# Fitting a minibinder to an ECF sigma factor

The target is an RNA polymerase sigma-70 factor of the ECF subfamily, from Hyphomicrobiales, possibly just one domain of it. Every structure and effect described here is predicted, and none rests on a binding measurement.

Target sequence: MFGWRWQREKQVARLSPDLHGYASALIGDADLSFDLAQETLTKLLVTPHAPREFDDLKPYSFRMLRNLYIDYLRKQKIRMEYSTEQERVLSEIHTRSFDASDQLAVREAFKMLKESHREILFLIDVMGMKYLEVAEVMDIPKGTVMSRISRARAEMMKHLQDDPLDMGEQSRIDDAK

Starting binder: QKEINFSKFAEKVLSGIKDEEIKKEFKEYYKGLLNAKNEEEYDKYLSKIIRILLSMLFGIEEQ

A model of the two together, with the target as the first chain:
């Protein structure tokens, strides 16, 4: 009987691209992103109490990855306290070869976002997670999820546009009546 | 003669989209964004555009 273990192995294989994508969005360093995503996938294989349904397992796994990253940052911060420079995670987004020729602007705009914006954009706009699930993964109020995703989308679009800043209060796009 | 910033952005994105159906969707959402009457309508089309761009960036199929 292959029970939960065989099902879990299939689920982990299915999660792998999504978890690596989330790690890339959350973590700027490509090596760390890969390592923590792999660690999360490995832990899921030996965690029989994790949710059995894929729709519950995915947010559970994202929270696990997020917690591993927070733990890494805490340890890294202790190590950096005797250094004169606090490390900023310089964004090195690990992207798939979605179009080698033309998507530099999208990649650069995403990399310019702060971590909280990159994370929430990925969870909502890439993964299609429900606001309540995102609130649990990110450990923030549901109301904060709603305001943050709105800001994150606006910031992303702002970075995608050629220097339109300070052209006045008017946008070419009427967003008020 | 200068081009509108938004036009250059849209052309660059469209040149990178290989799938004709996704290209058609992007054009539709871009027009919706430009013609949005209020903040709610703007946010609707903005979210659809952002989803296309990020799905391409991460290579992840939407559910």
């Amino acid at each position: 009987m292959f029970g939960w273990r065989w099902q879990r192995e299939k689920q982990v294989a299915r999660l792998s691209p999504d978890l690596h994508g989330y790690a890339s969005a959350l973590i700027g360093d490509a090596d760390l992103s890969f390592d923590l995503a792999q660690e999360t996938l490995t832990k899921l294989l030996v965690t029989p109490h994790a949710p059995r349904e894929f729709d519950d397992l995915k947010p559970y796994s994202f929270r696990m990855l997020r917690n591993l990253y927070i733990d890494y940052l805490r340890k890294q911060k202790i190590r950096m306290e005797y250094s004169t420079e606090q490390e900023r995670v310089l964004s090195e987004i690990h992207t798939r070869s979605f179009d080698a020729s033309d998507q530099l602007a999208v990649r650069e705009a995403f990399k310019m976002l702060k971590e909280s914006h990159r994370e929430i954009l990925f969870l909502i706009d890439v993964m299609g997670m429900k606001y309540l699930e995102v609130a649990e993964v990110m450990d923030i109020p549901k109301g904060t999820v709603m305001s943050r995703i709105s800001r994150a989308r606006a910031e992303m679009m702002k970075h995608l546009q050629d220097d339109p800043l300070d052209m006045g209060e008017q946008s070419r796009i009427d967003d008020a009546k | 003669q200068k081009e509108i910033n938004f036009s250059k952005f849209a052309e660059k994105v469209l040149s990178g989209i290989k799938d004709e159906e996704i290209k058609k969707e992007f054009k539709e959402y871009y027009k919706g964004l430009l013609n949005a009457k209020n903040e709610e309508e703007y946010d609707k089309y903005l979210s659809k555009i952002i989803r296309i761009l990020l799905s391409m960036l991460f290579g992840i199929e939407e559910q």

The binder has 63 residues and three helices, and it sits on a mostly helical site. Helix 3 supplies most of the contact. Its L54, L57 and F58, followed by I60 in the tail, cover a hydrophobic patch that includes target F110, L121, F122 and V126. Binder I50 lies against target D125, R153 and M156, while binder R51 forms a salt bridge with D125 but also comes close to the like charge of R153. From helix 1, F9 rests on target M157 and L160.

Each step mutates the binder and is compared with the parent, the best design up to that point.

## The C-terminal end and the hydrophobic patch

Problem: What does F58L/I60V do at the end of helix 3 and in the tail?

Solution: It ranks higher and becomes the parent. L58 keeps target F110 and F122 but gives up G21, A25 and V126, and V60 retains only F122. The pose shifts: binder S47 gains a hydrogen bond to target D125, and binder R51 loses both its salt bridge and its closeness to target R153. Smaller side chains may let the helix settle better, though neither mutation is tested alone.

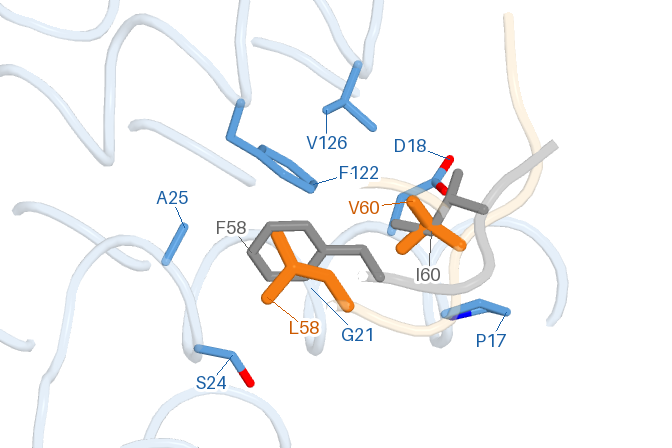
F58L/I60V near target G21, A25, F122 and V126, with old side chains gray, new ones orange and target residues blue. These views use one predicted model apiece and draw its polar contacts as dashes; a bond that most other predictions lack is treated as absent in the text.

Problem: How does L33F/V60I, in helix 2 and the tail, compare?

Solution: It is predicted to be neutral, and the parent stays. I60 adds target V126 to its contact with F122, but the pose moves and binder L58 leaves target F110, so gain and loss may cancel. L33 only grazes target M157, and F33 finds no lasting partner.

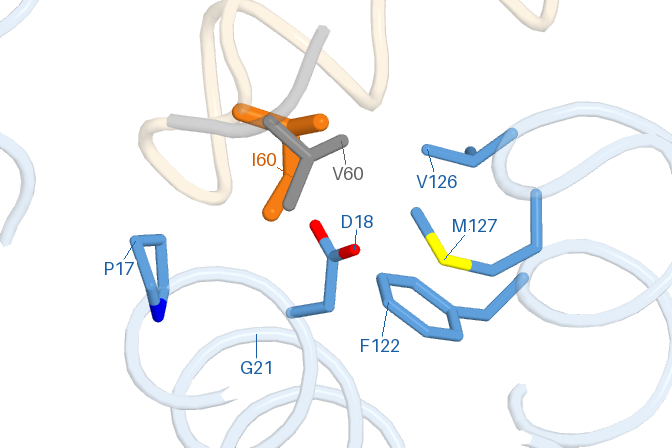
V60I beside target F122, V126 and M127.

Problem: What follows from N5Y/D43G/L54F/L58I?

Solution: The calculation strongly disfavors it. The binder takes a different pose, with F54 spreading onto target A25 and F122, and I58 trading F110 and F122 for G21. Y5 reaches target M167 and S171, while G43 loses a faint contact with R153. A ring may be too bulky at 54, and glycine can destabilize a helix, but the causes cannot be separated.

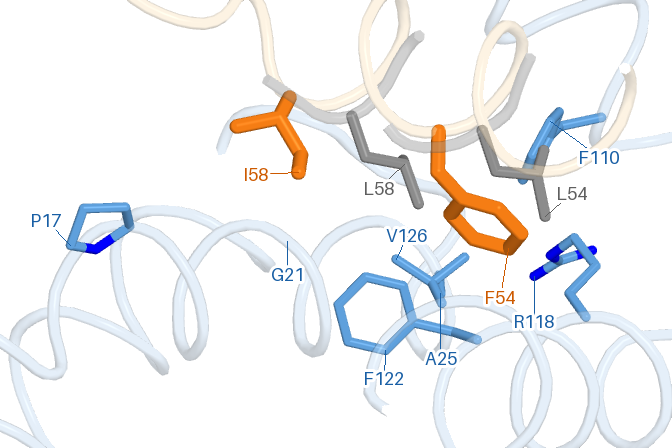
L54F/L58I among target G21, A25, F110, F122 and V126.

Problem: Does M56L/V60I change the ranking?

Solution: The ranking is about the same, so the parent is kept. L56 lies against target F98, whereas methionine only brushes Q103. I60 again reaches target V126, and binder L58 again loses F110. The contacts are rearranged without any clear benefit.

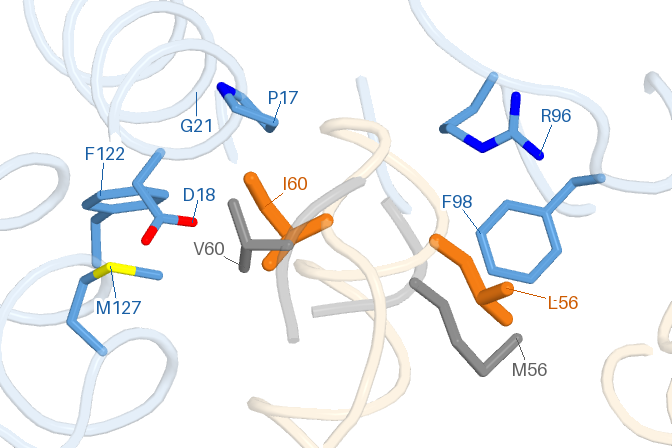
M56L/V60I with target F98, F122 and M127.

Problem: How does the binder respond to F6Y/I50Y/L58H/Q63H?

Solution: It ranks far lower. No reliable pose emerges, so the new contacts cannot be read. In the parent, I50 nestles among target L121, D125, R153 and M156, and L58 covers F110 and F122. Tyrosine may crowd the first site and polar histidine may suit the second poorly. Binder F6 and Q63 have no stable contacts to lose.

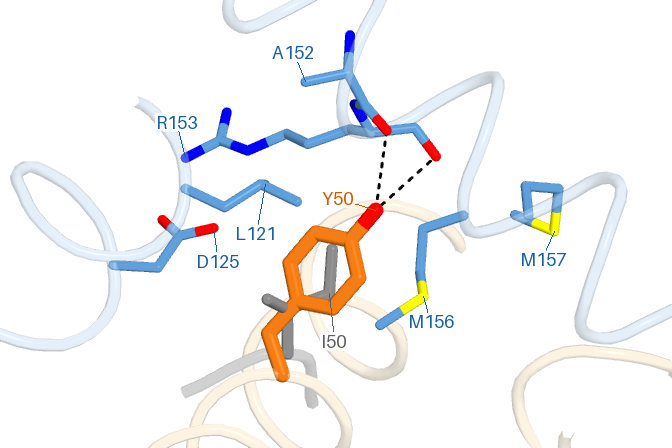
I50Y with target L121, D125, R153 and M156.

## Helix 3 against target D125 and R153

Problem: What is the effect of A10V/D43E/R51K/V60I?

Solution: The combination is predicted to be beneficial and becomes the parent. D43 hardly reaches target R153, but glutamate, one carbon longer, forms a salt bridge with it. K51 lies against target D125 as arginine did, I60 adds V126, and V10 stays off the interface. As the pose shifts, binder F6 gains target Q161 and binder F9 gains A105 and V106, while binder L58 loses F110. The salt bridge is a plausible contributor, although nothing isolates it.

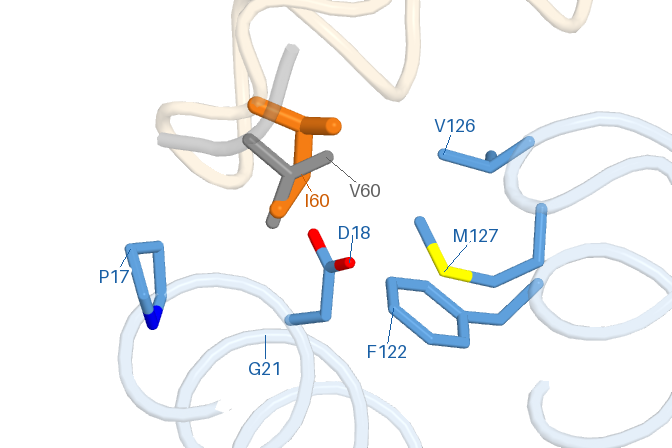
V60I next to target F122, V126 and M127.

Problem: Where does S47G/M56L, both in helix 3, rank?

Solution: It ranks lower and is dropped. The S47 hydroxyl hydrogen-bonds to target D125 and R153, and glycine, with no side chain, scarcely meets either. Position 56 switches from target Q103 to F98. The missing hydrogen bonds may matter, but this pair cannot show which mutation is responsible.

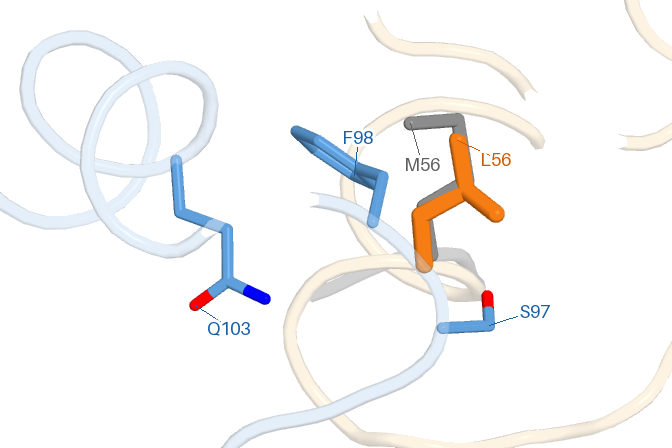
M56L near target S97, F98 and Q103.

Problem: What happens with K2N/N5M/I50L/I60R?

Solution: It is predicted to be strongly deleterious. L50 keeps target R153 and M156 but loses L121 and D125, suggesting that branching matters even between side chains of equal size. Charged R60 leaves the hydrophobic target residues F122 and V126 and merely skims P17. Positions 2 and 5 lose their light contacts around target Q161, as the pose shifts and binder F6 leaves that residue too.

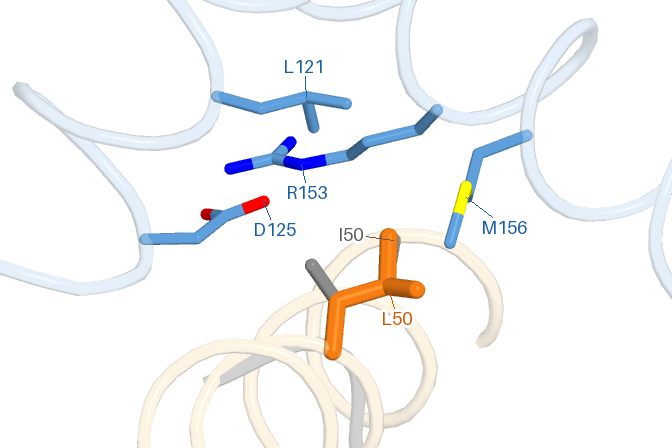
I50L with target L121, D125, R153 and M156.

## Helix 1 and the first half of helix 3

Problem: How does K8Y/Y42R fare?

Solution: It comes out about level with the parent, which stays. Y8 picks up target E169, and R42 loses tyrosine's slight contact with M157. In a shifted pose, binder K18 forms a salt bridge with target D102 and binder E43 hydrogen-bonds to S150. However, binder F6 loses target M157 and binder F9 loses A105 and V106, which may offset the polar gains.

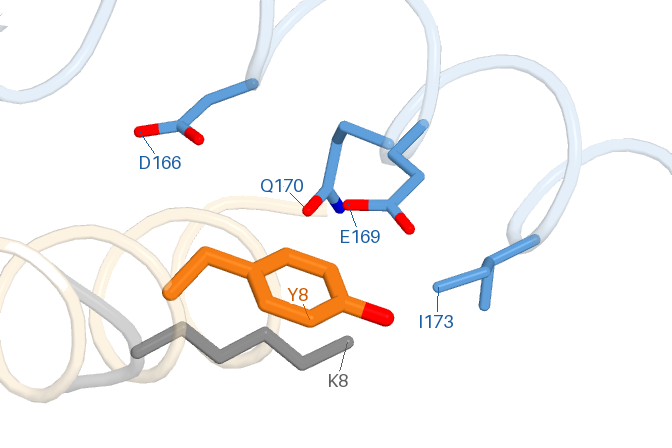
K8Y near target D166, E169, Q170 and I173.

Problem: What does the calculation make of S15K/L46A?

Solution: It favors the pair, which is carried forward. A46 keeps target M157 but no longer presses on R153, and K15 loses serine's faint contact with D102. Elsewhere, binder K2 forms a salt bridge with target D162, and binder Y42 and E43 hydrogen-bond to target Q161 and S150, respectively. Binder I50 loses target D125. The small alanine may let this end of helix 3 approach more closely.

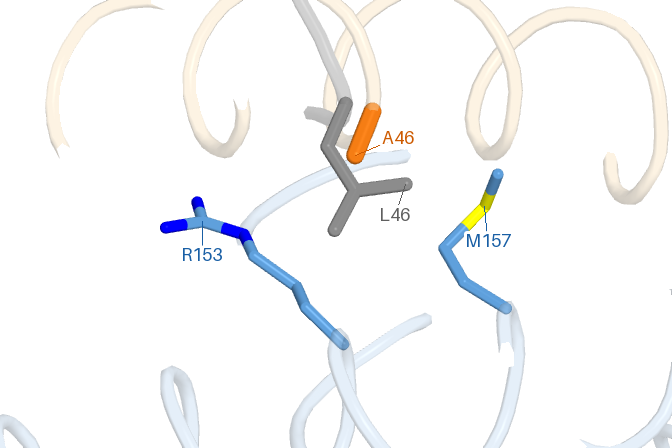
L46A beside target R153 and M157.

Problem: What comes of N35K/S47G, in helices 2 and 3?

Solution: The result is predicted to be neutral, leaving the parent in place. Position 35 has no stable target contact either way. G47 gives up the hydrogen bond to target D125, and binder E43 loses its salt bridge with R153. The contacts do not explain why this costs so little, and it cautions against calling either interaction essential.

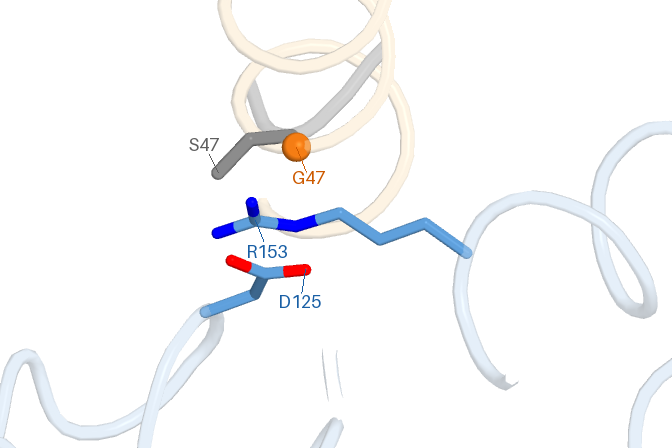
S47G with target D125 and R153.

Problem: How does F9M/K18L/K51Y/E61D rank?

Solution: It ranks far lower. M9 holds only target L160, where the phenyl ring also covers A105 and V106. Y51 moves from target D125 to V126, removing a positive charge from beside the aspartate, and binder E43 stops packing against target R153. Positions 18 and 61 make no lasting contact, so 9 and 51 are the likelier causes.

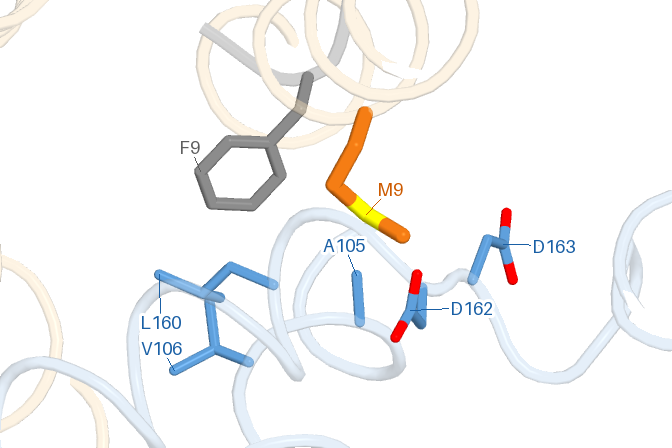
F9M near target A105, V106 and L160.

## Along helix 3 to target F98

Problem: What does A46L/M56L do?

Solution: The calculation disfavors it. L46 returns to target R153, while binder Y42 loses its hydrogen bond to Q161, binder E43 its packing on R153, and binder I50 its contact with M157. L56 also loses target F98, which methionine touches in this parent. The result fits a preference for a small residue at 46, though M56L may share the cost.

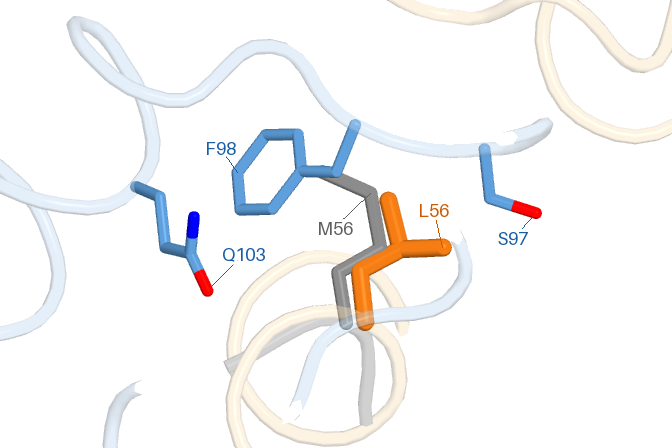
M56L beside target S97, F98 and Q103.

Problem: And Q1M/M56L, which includes the binder's N-terminus?

Solution: It is predicted to be deleterious. Residue 1 has no lasting target contact before or after, and L56 exchanges target F98 for a glancing contact with Q103. The pose shifts, bringing binder I49 onto target M157 but separating binder K2 from D162 and binder F6 from L160 and Q161. The looser seating of helix 1 may account for the decline.

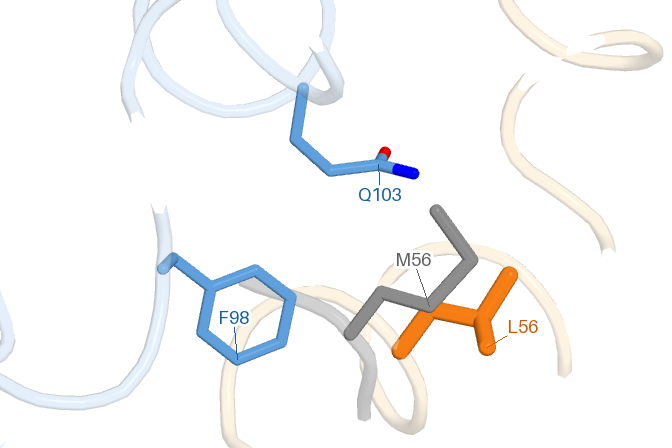
M56L with target F98 and Q103.

Problem: How does E21K/M56L compare with the parent?

Solution: It ranks about equally and is not adopted. Binder position 21, in helix 2, stays off the interface with either charge. L56 again leaves target F98 and only brushes Q103. That loss alone therefore seems inexpensive, although no design containing M56L outranks its parent.

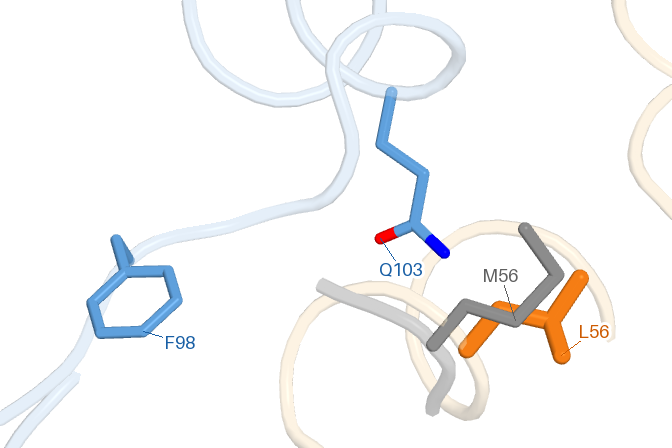
M56L near target F98 and Q103.

## The polar face of helix 3

Problem: What is the outcome of S47G/K51M?

Solution: The pair is strongly disfavored by the calculation. M51 still lies against target D125 but carries no charge, G47 cannot supply serine's hydrogen bond, and binder E43 stops packing against target R153. Since S47G is tolerated alongside N35K in this same parent, suspicion falls on K51M, or on removing both polar partners of D125 at once.

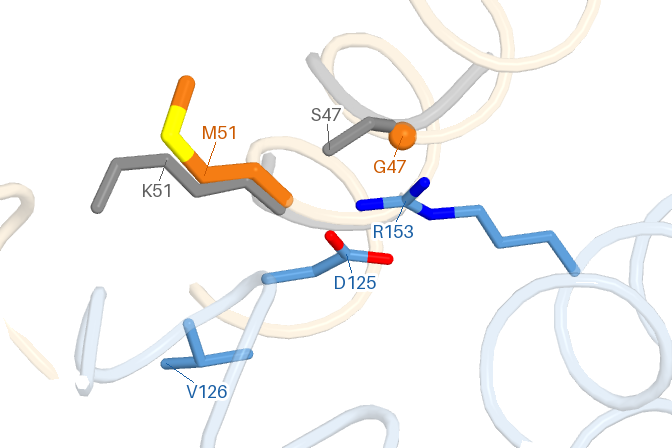
S47G/K51M with target D125, V126 and R153.

Problem: What does L33F/E43I bring?

Solution: It ranks far lower. Isoleucine can reproduce neither glutamate's hydrogen bond to target S150 nor its salt bridge with R153, and it hardly touches them. F33 settles on target M157 and binder K12 on D102, while binder I50 loses L121. L33F is part of a neutral pair in an earlier parent, which points to E43I, perhaps because it puts a hydrophobic group beside polar residues.

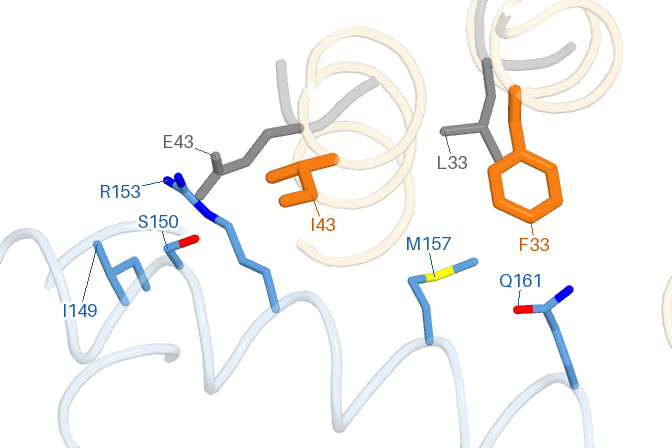
L33F/E43I near target S150, R153, M157 and Q161.

## What the target wants

The best design overall comes from the S15K/L46A step. It carries A10V/S15K/D43E/L46A/R51K/F58L, ranks far higher than the start, and has a confidently predicted interface.

Final binder: QKEINFSKFVEKVLKGIKDEEIKKEFKEYYKGLLNAKNEEEYEKYASKIIKILLSMLLGIEEQ

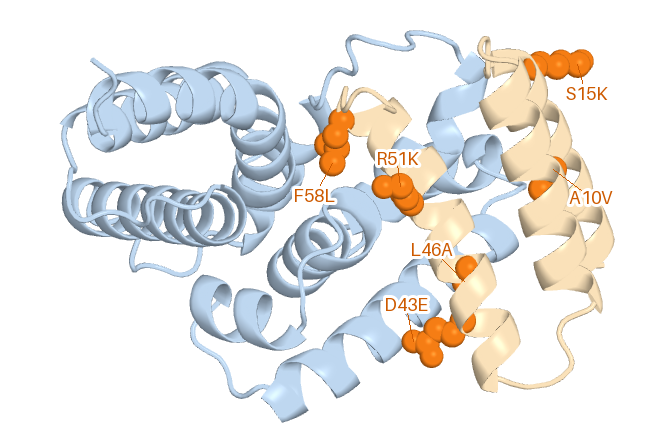
The whole final complex, with the target pale blue, the binder pale orange and side chains that differ from the start as orange spheres.

The predictions favor a helix 3 with medium-sized aliphatic side chains on the hydrophobic patch. Binder I50 sits between target L121, R153, M156 and M157, and binder L53, L54, L57 and L58 cover target V106, F110, F122 and V126. Isoleucine or valine serves at 60. From helix 1, F6 and F9 spread aromatic rings over target L160 and its neighbors.

Beside this core, the predictions favor complementary polar groups: glutamate at 43 for target S150 and R153, and a positive residue at 51 for D125, supported by serine at 47. A small residue at 46 appears to leave room for binder Y42 and K2 to reach target Q161 and D162.

The disfavored designs suggest avoiding rings at 50 and 54, leucine at 50, polar or charged residues at 58 and 60, methionine at 9, and uncharged replacements at 43 and 51. Because all these mutations are tested in combination, the preferences for single positions remain inferences.